# Designing a minibinder for a phage virion morphogenesis protein

The target was a phage virion morphogenesis protein from Gammaproteobacteria, possibly a single domain of it.

Target sequence: MAGATLSFNSQSALDALLNLEAKLDNPAPMFAEMGEELLDIHQARFDAQISPEGVPWTPLQPWYRDSKPRNQEKILTLDGTLRNTLRYQVRATELLFGTDRPYGAAHHFGAIIKPKTAQALNVGGRLVKKVELPARPWLGLSNADGVLLIDIARSYLQAQ

Starting binder: DDDDDDDSKKFLSSLIKSNGDFIRVPEENKKDYIRIIIWVGDKPVMVLIVKKKELINYIKKLQ

Co-folded model of the target and the binder:
Amino acid sequence: MAGATLSFNSQSALDALLNLEAKLDNPAPMFAEMGEELLDIHQARFDAQISPEGVPWTPLQPWYRDSKPRNQEKILTLDGTLRNTLRYQVRATELLFGTDRPYGAAHHFGAIIKPKTAQALNVGGRLVKKVELPARPWLGLSNADGVLLIDIARSYLQAQ
Amino acid sequence: DDDDDDDSKKFLSSLIKSNGDFIRVPEENKKDYIRIIIWVGDKPVMVLIVKKKELINYIKKLQ
């Protein structure tokens, strides 16, 4: 009795483990679904103008906000394209998500921008010797976002 | 006091790591891991590194 039960359970458990390992050796469908979820998460974050933790971004300086011809209340929409540069790339063992745009990094981490060759920067018609950008974290995952990615992994591993 | 909550927090921590400058996986071991890399410009924002066997064990535990 025990030998037959052990043999059946060992073979079925081994087959199930090998199936899960095979799925993770081909993670591309899981990564693609995670990539689309990351796009949705970050687009909603842009619309709400909040950090991954749900904290509103630092407001624009009044002199800069008042100098914008349009979108005076929208942060990180200087030319309107940063959110459209988000992309993901699926590789064999990794998912990459983000943007190569340097001013996206300047806003995420904060920056001090000084003129390289000119005597001043022209920011919306105002001449200044430097621009201090506060950190406005806009990329990243909350714990709730992490749970969504775990749910995608579970659905992929449990499929079929 | 709740071991399931501890395991979930520990696993979620392994999926979310800020300032990924310090997170490396040797090239010869990359097949045992999956990574989710969030970047902006030329800098990492977050790197999640998960050992495949730990993910499998975690998913099976939820069943």
């Amino acid at each position: 009795m025990a030998g037959a039960t052990l043999s059946f359970n060992s073979q079925s458990a081994l087959d199930a483990l090998l199936n899960l390992e095979a799925k993770l050796d081909n993670p591309a469908p899981m990564f693609a679904e995670m990539g689309e979820e990351l796009l949705d998460i970050h687009q909603a974050r842009f619309d709400a103008q909040i950090s991954p933790e749900g904290v509103p971004w630092t407001p624009l300086q009044p002199w800069y906000r008042d100098s914008k011809p349009r979108n005076q209340e929208k942060i990180l929409t200087l030319d309107g394209t940063l959110r459209n540069t988000l992309r993901y790339q699926v590789r064999a063992t990794e998912l990459l998500f983000g943007t190569d745009r340097p001013y996206g990094a300047a806003h995420h981490f904060g920056a001090i921008i000084k003129p390289k060759t000119a005597q001043a920067l022209n920011v919306g018609g105002r001449l200044v010797k430097k621009v201090e950008l506060p950190a406005r974290p806009w990329l990243g995952l909350s714990n709730a976002d992490g749970v969504l990615l775990i749910d995608i992994a579970r659905s992929y591993l449990q499929a079929q | 006091d709740d071991d399931d909550d501890d395991d979930s927090k520990k696993f979620l921590s392994s999926l979310i790591k800020s300032n990924g400058d310090f997170i490396r996986v040797p090239e010869e071991n990359k097949k045992d891991y999956i990574r989710i890399i969030i970047w902006v410009g030329d800098k990492p924002v977050m790197v999640l590194i998960v050992k495949k066997k730990e993910l499998i064990n975690y998913i099976k535990k939820l069943q």

All structures and effects on binding were computed, and none was tested experimentally.

## The outer helices and the paired strand

We began with L12→F/S13→M in the binder's first helix. L12 had rested against the target's G146, V147 and I150, while S13 had no lasting contact. In our computational screen, the pair was predicted to strengthen binding, and it became the incumbent. F12 met target L141, N143 and G146, and M13 also reached N143. The larger side chains probably covered more surface, though neither was tried alone.

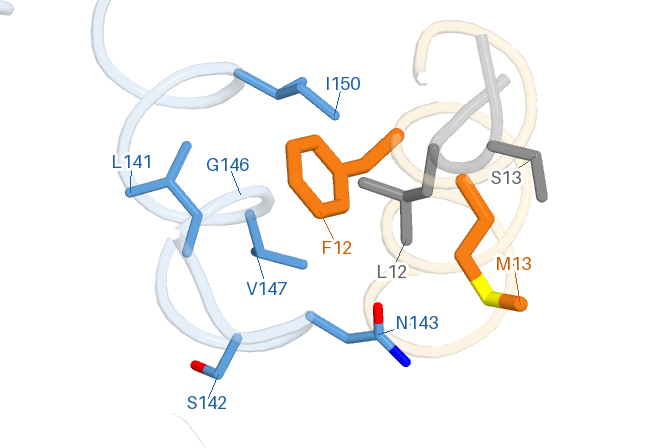
L12→F/S13→M near target L141, N143, G146 and I150, with old side chains gray, new ones orange and target residues blue. Only one of the repeated predictions is pictured each time, with dashes for its possible hydrogen bonds; a bond that most other predictions lack is treated as absent in the text.

Round 2 tried K53→V/I56→L in the fourth helix, where K53 grazed target E21 and I56 lay against target L20, E21 and L24. The predicted affinity about equaled that of the incumbent, which stayed. L56 kept the same partners, as suits a swap between isomers, and V53 had no steady contact. Binder K52 lost its salt bridge to target D25 at no evident net cost.

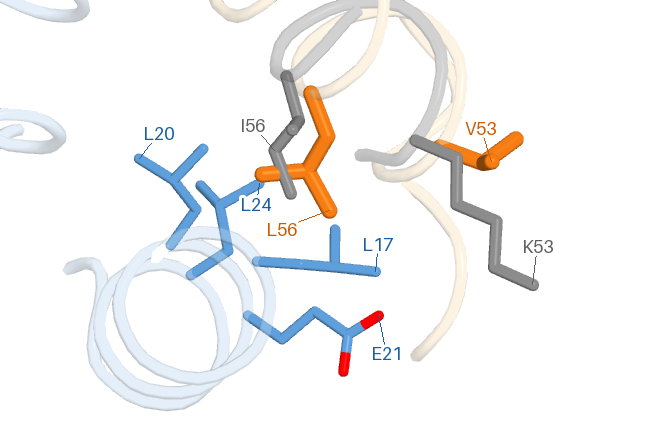
K53→V/I56→L beside target L17, L20, E21 and L24.

Next came W39→F in the first strand, which paired with a target strand. The tryptophan covered target L96 through T99 and hydrogen-bonded to T99 and D100. Modeled binding remained comparable, so the mutation was not kept. Phenylalanine retained the packing and the backbone pairing with target F97 and T99, suggesting that the indole's own hydrogen bonds added little.

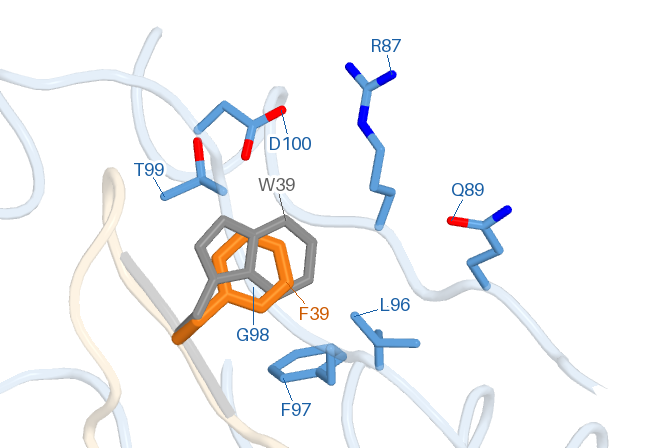
W39→F over target L96, F97, G98, T99 and D100.

Round 4 combined S8→M/W39→E/Y58→L. Besides removing that tryptophan, it replaced S8, which touched target V147, and Y58, which brushed target I150. Predicted binding improved over the incumbent, and all three mutations were carried forward.

M8 spread across target V147, I150 and D151, and binder D4 gained a salt bridge to target R154. E39 kept only the backbone pairing, and L58 still hardly reached I150. The methionine's wider coverage was a plausible source of the gain, but this round could not apportion the credit.

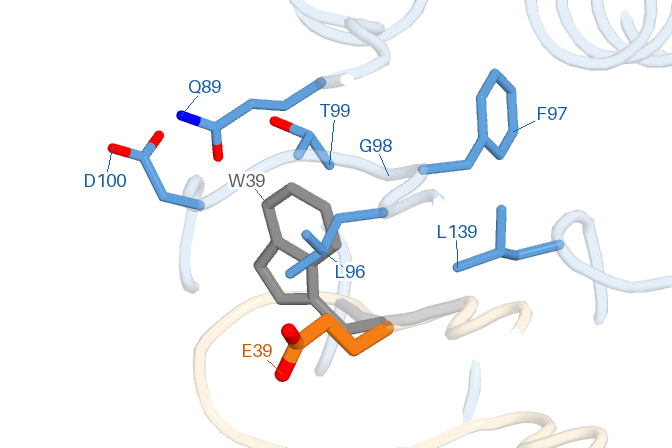
W39→E beside the target segment from L96 to D100.

## The hydrophobic face

In I38→V/I59→L/L62→M, the first-strand residue I38 had nestled against target F97, L139 and L141. On the fourth helix, I59 met target R154, L157 and Q158, and L62 met R154. The variant's modeled grip was looser than before, and it was set aside. V38 reached only L139, L59 lost Q158, and M62 stayed on R154. Shortening position 38 may have underfilled a hydrophobic hollow, although the helix mutations could also have contributed.

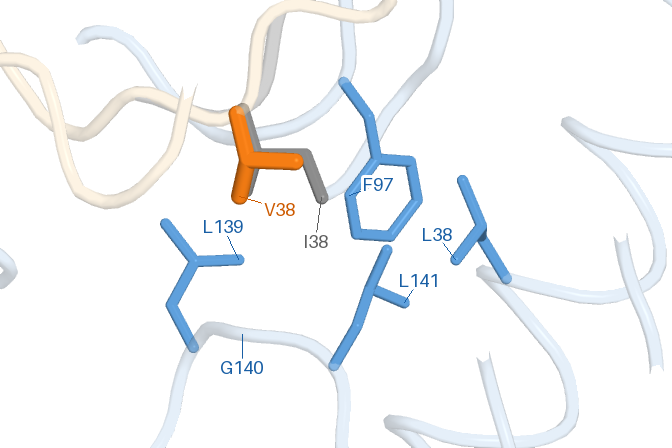
I38→V among target L38, F97, L139 and L141.

Round 6 made F11→L/K53→D. F11, in the first helix, leaned on target I150, and K53 sat just within reach of target E21. The screen predicted weaker binding, so the incumbent stood. L11 still touched I150, but D53 put a negative charge near E21, and binder D4 lost its salt bridge. Repulsion, a smaller side chain against I150, or both could have been responsible.

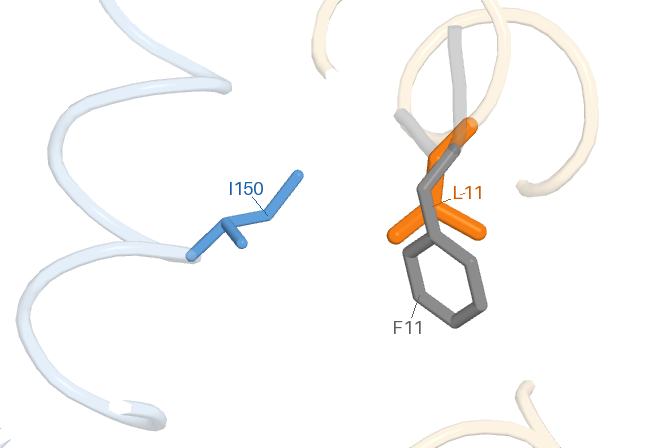
F11→L next to target I150.

F12→R then replaced the ring that lay on target L141, N143 and G146. The computed affinity trailed the incumbent's by a wide margin, and phenylalanine stayed. R12 kept only G146, while binder M8 lost target V147 and D151. Leucine and phenylalanine had both been accommodated here, so a charged group probably suited this patch poorly and unsettled the helix's packing.

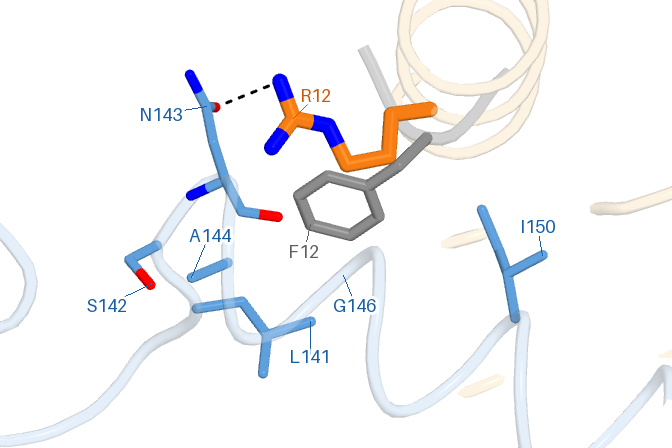
F12→R near target L141, N143, G146 and I150.

Round 8 tested L55→F, at a fourth-helix position set among target L24, A153 and L157. Predicted binding deteriorated, and the mutation was dropped. F55 held L24 and A153 but lost L157, and binder I59 and K60 lost target Q158 and L20, respectively. The rigid ring may have fitted less well than leucine and nudged the helix out of place.

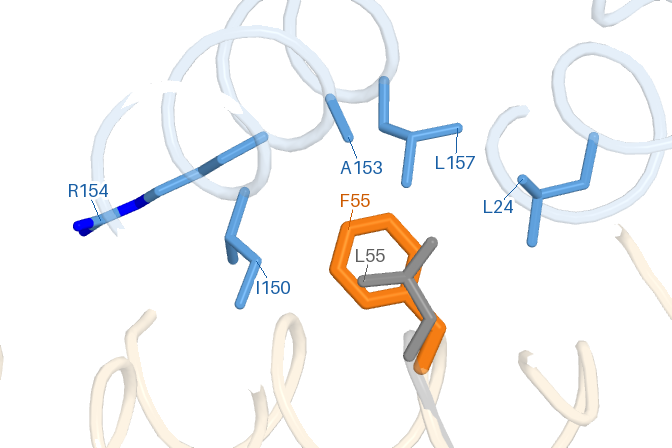
L55→F among target L24, I150, A153 and L157.

## The third helix, the second strand and the rim

K31→L/K60→I replaced a third-helix lysine with no regular target partner and a fourth-helix lysine that touched target L20. Modeled binding held steady, and the incumbent was retained. L31 made no steady contact, I60 stayed on L20, and binder F12 picked up target I150. Lysine's own hydrocarbon stem may already have supplied what L20 could use.

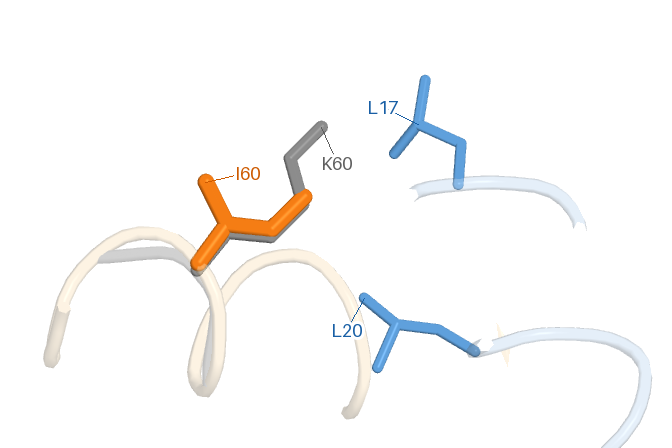
K60→I beside target L17 and L20.

Round 10 was N29→L, also in the third helix, where the asparagine had no persistent contact with the target. The variant's predicted grip was no tighter or looser than before, and it was not adopted. Leucine did not engage the target either, so its hydrophobic surface presumably had nothing there to cover.

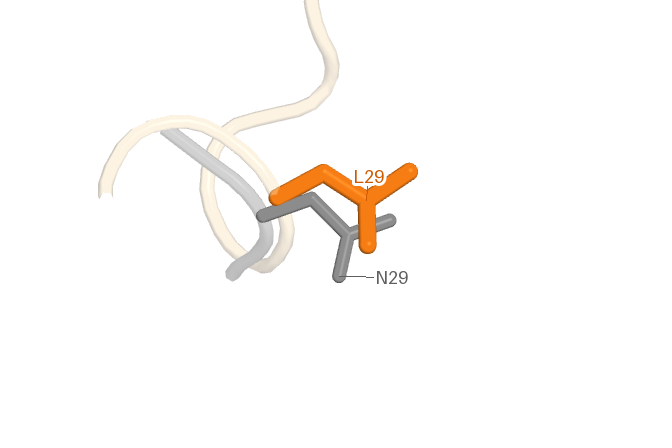
N29→L, with no target residue close enough to draw.

I49→A trimmed a second-strand side chain that lay clear of the target. In the screen, it was predicted to leave binding essentially unchanged, and the incumbent remained. A49 likewise made no contact, which suggested that the modeled interface did not depend on bulk at this position.

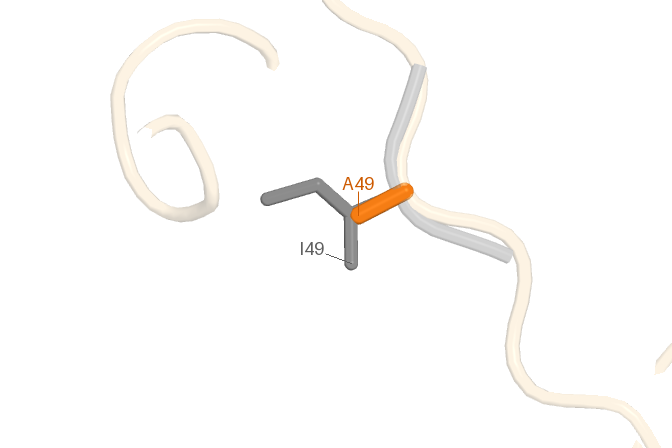
I49→A, with no target residue within drawing range.

Round 12 introduced P44→E in the same strand, replacing a proline that only skimmed target F109. Its predicted affinity exceeded the incumbent's, and it took over. E44 also only skimmed F109. Elsewhere, binder M8 gained target R154, and binder K52 lost a hydrogen bond to the backbone of target L24. These contacts did not clearly explain the gain. Removing proline restores a backbone NH and frees the chain's geometry, which may have suited the strand.

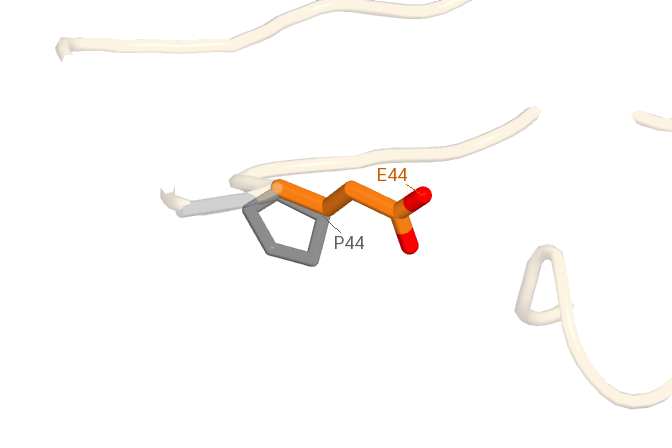
P44→E, shown without target residues because none is near enough.

## The strands and their flanking helices

The next variant was D5→E/R35→M/E39→A. D5, in the first helix, barely reached target V147. R35 paired through its backbone with target T93 and L95 and formed a salt bridge with target E94, while E39 offered only backbone bonds. Modeled binding deteriorated, and the variant was discarded. E5 now rested on V147, and both strand positions kept their pairing, but M35 lost all contact with E94. That loss was a likely cause, though it was not isolated.

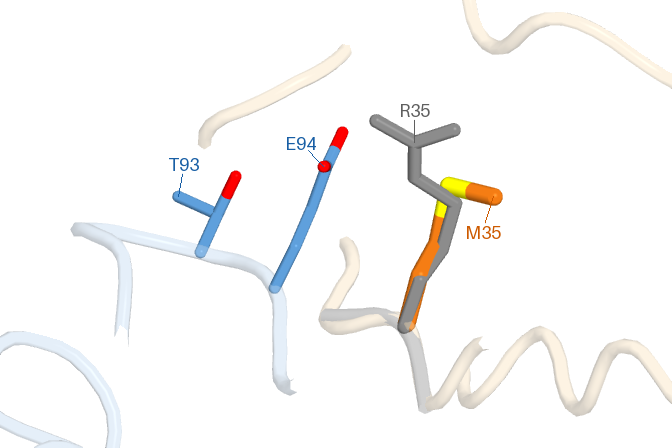
R35→M beside target T93 and E94.

Round 14 made I34→L/E39→Q/K60→M. I34, in the first strand, touched target F31 and T93, E39 paired with target F97 and T99, and K60 by now only grazed target L20. Predicted binding held level with the incumbent, which was kept. L34 added target P27, M60 settled on L20, and Q39 preserved the pairing. Position 39 again appeared to matter mainly through its backbone.

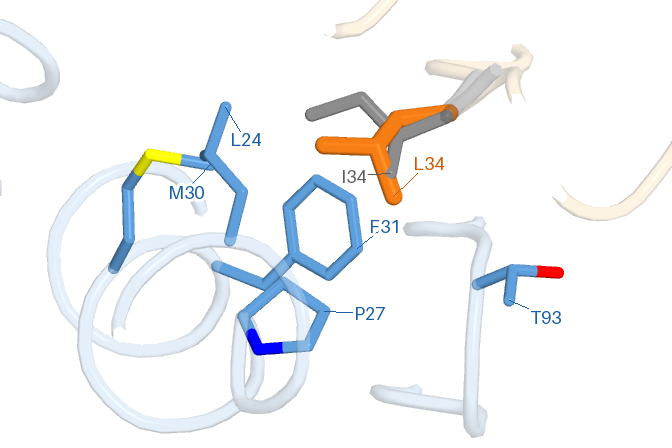
I34→L near target L24, P27, M30, F31 and T93.

G41→A/K60→Y changed that lysine again, along with the loop glycine whose backbone bonded to target T99. The computed grip was about as tight as before, so neither mutation was carried on. A41 kept its bond, and Y60 reached target L17. Binder K43 gained target A105, while binder E39 lost its backbone bond to T99. These small gains and losses may have canceled.

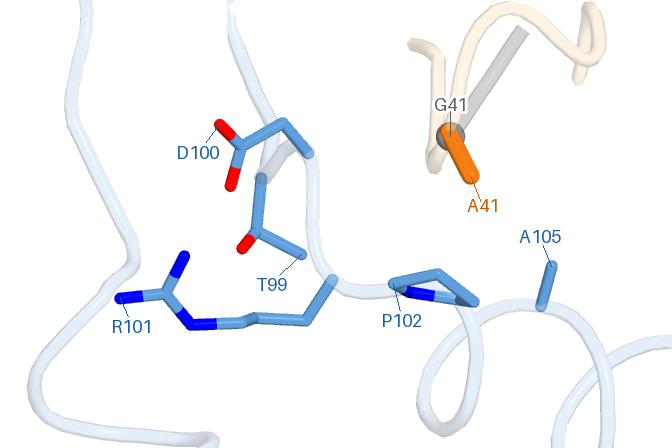
G41→A near target T99, D100, R101 and A105.

Round 16 tried M8→N, where methionine stretched over target V147, I150, D151 and R154. Our screen predicted weaker binding, and M8 stayed. N8 still touched V147 and I150 and hydrogen-bonded to D151, but no longer reached R154. The new bond apparently could not replace a long nonpolar side chain, which fitted the idea that methionine had helped when it succeeded serine.

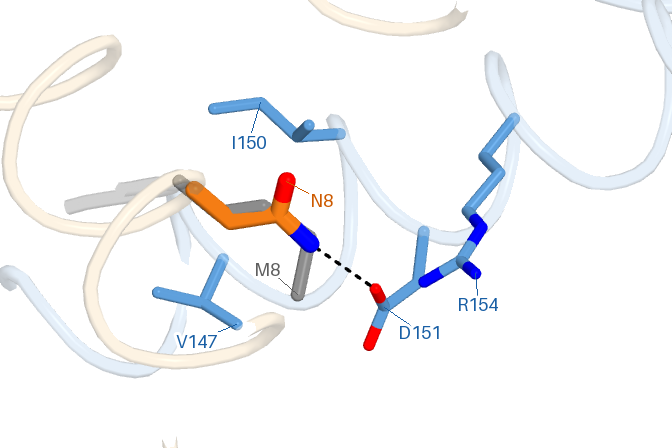
M8→N against target V147, I150, D151 and R154.

V40→D/E44→P restored the second-strand proline, at the fringe of target F109, and changed a first-strand valine tucked against target T99, G104, A105 and L139. Predicted affinity fell far below the incumbent's, and the pair was rejected. The variant could not be placed reliably on the target, so its contacts were unknown. Earlier designs had docked with P44, which cast suspicion on D40: burying a carboxylate in a largely nonpolar pocket is costly.

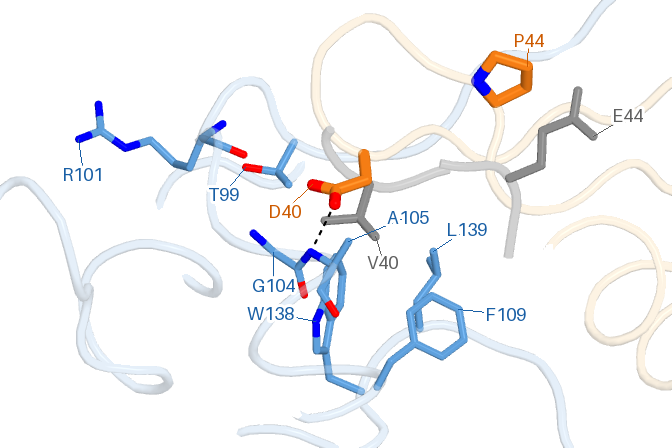
V40→D/E44→P with target T99, G104, A105, F109 and L139.

Round 18 combined Y33→R/V45→I/K52→R. Y33, in the first strand, brushed target T93, and V45, in the second, sat against target H108 and L139. K52 touched target L24 and formed a salt bridge with target D25. Modeled binding deteriorated sharply, and the incumbent stood. No trustworthy bound arrangement emerged, leaving no contacts to explain the result. Crowding at position 45 or a disturbed fold was conceivable, but no single mutation could be blamed.

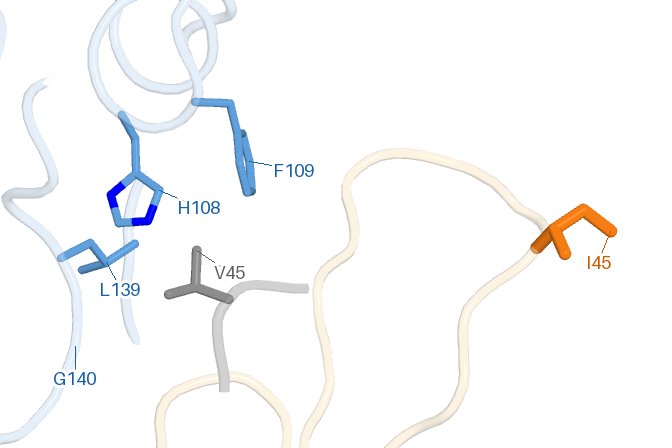
V45→I near target H108, F109 and L139, with the variant laid onto the earlier design's pose.

In M13→R/R35→M/I36→V, the old M13 had touched target N143, R35 had bridged to target E94, and its strand neighbor I36 had met target M34 and L95. Predicted binding declined against the incumbent, and the mutations were dropped. R13 kept N143, but M35 again gave up E94, and the shorter V36 lost M34. Both variants carrying R35→M had fared worse, which supported a role for the salt bridge without proving one.

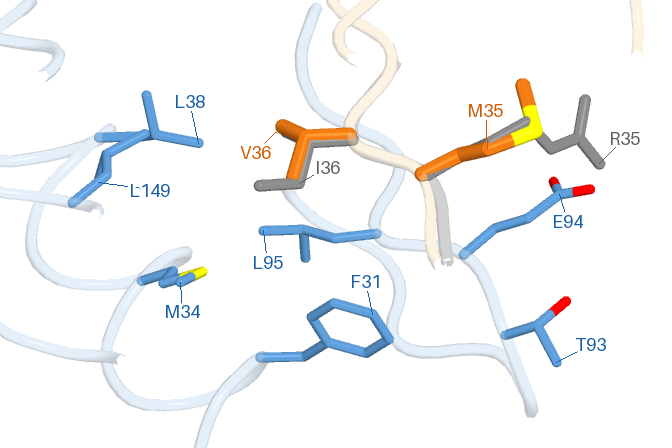
R35→M/I36→V near target M34, T93, E94 and L95.

## What the target wanted

The best design came from round 12. It carried S8→M/L12→F/S13→M/W39→E/P44→E/Y58→L, had a confidently modeled interface, and was predicted to bind far better than the start.

Final binder: DDDDDDDMKKFFMSLIKSNGDFIRVPEENKKDYIRIIIEVGDKEVMVLIVKKKELINLIKKLQ

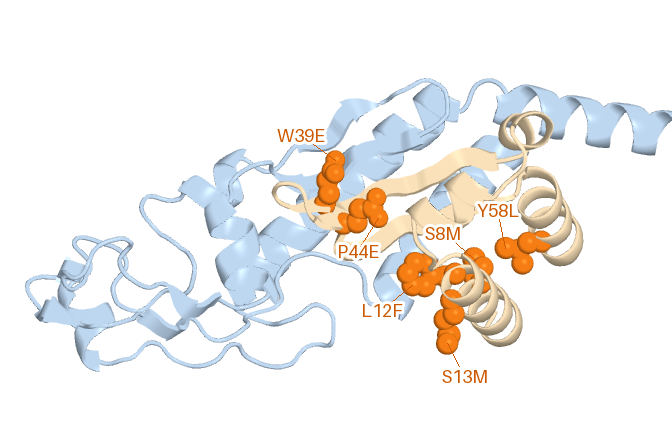
The final complex, with the target pale blue, the binder pale orange and side chains that differ from the start as orange spheres.

The predictions favored a central strand, binder positions 35 to 41, paired by backbone bonds with the target from T93 to T99. Along it, they favored keeping R35 opposite target E94, and the branched hydrophobic side chains I36, I38 and V40 against target L95, F97 and L139. That evidence came from combined mutations. Position 39 tolerated aromatic and polar residues, and in the second strand, glutamate was preferred to proline at 44.

On the flanks, the models favored large nonpolar side chains in the first helix, particularly M8 over target V147 and I150, and F12 against target L141 and G146. In the fourth helix, they preferred leucine to phenylalanine at 55, with aliphatic residues at 56 and 59 covering target L20, L24 and L157.

The predictions argued against arginine at binder position 12 and asparagine at 8. Less directly, they disfavored aspartate at 40, an acid at 53 near target E21, and shorter side chains at 36 and 38. Added hydrophobicity at 29, 31 or 60 brought no predicted gain.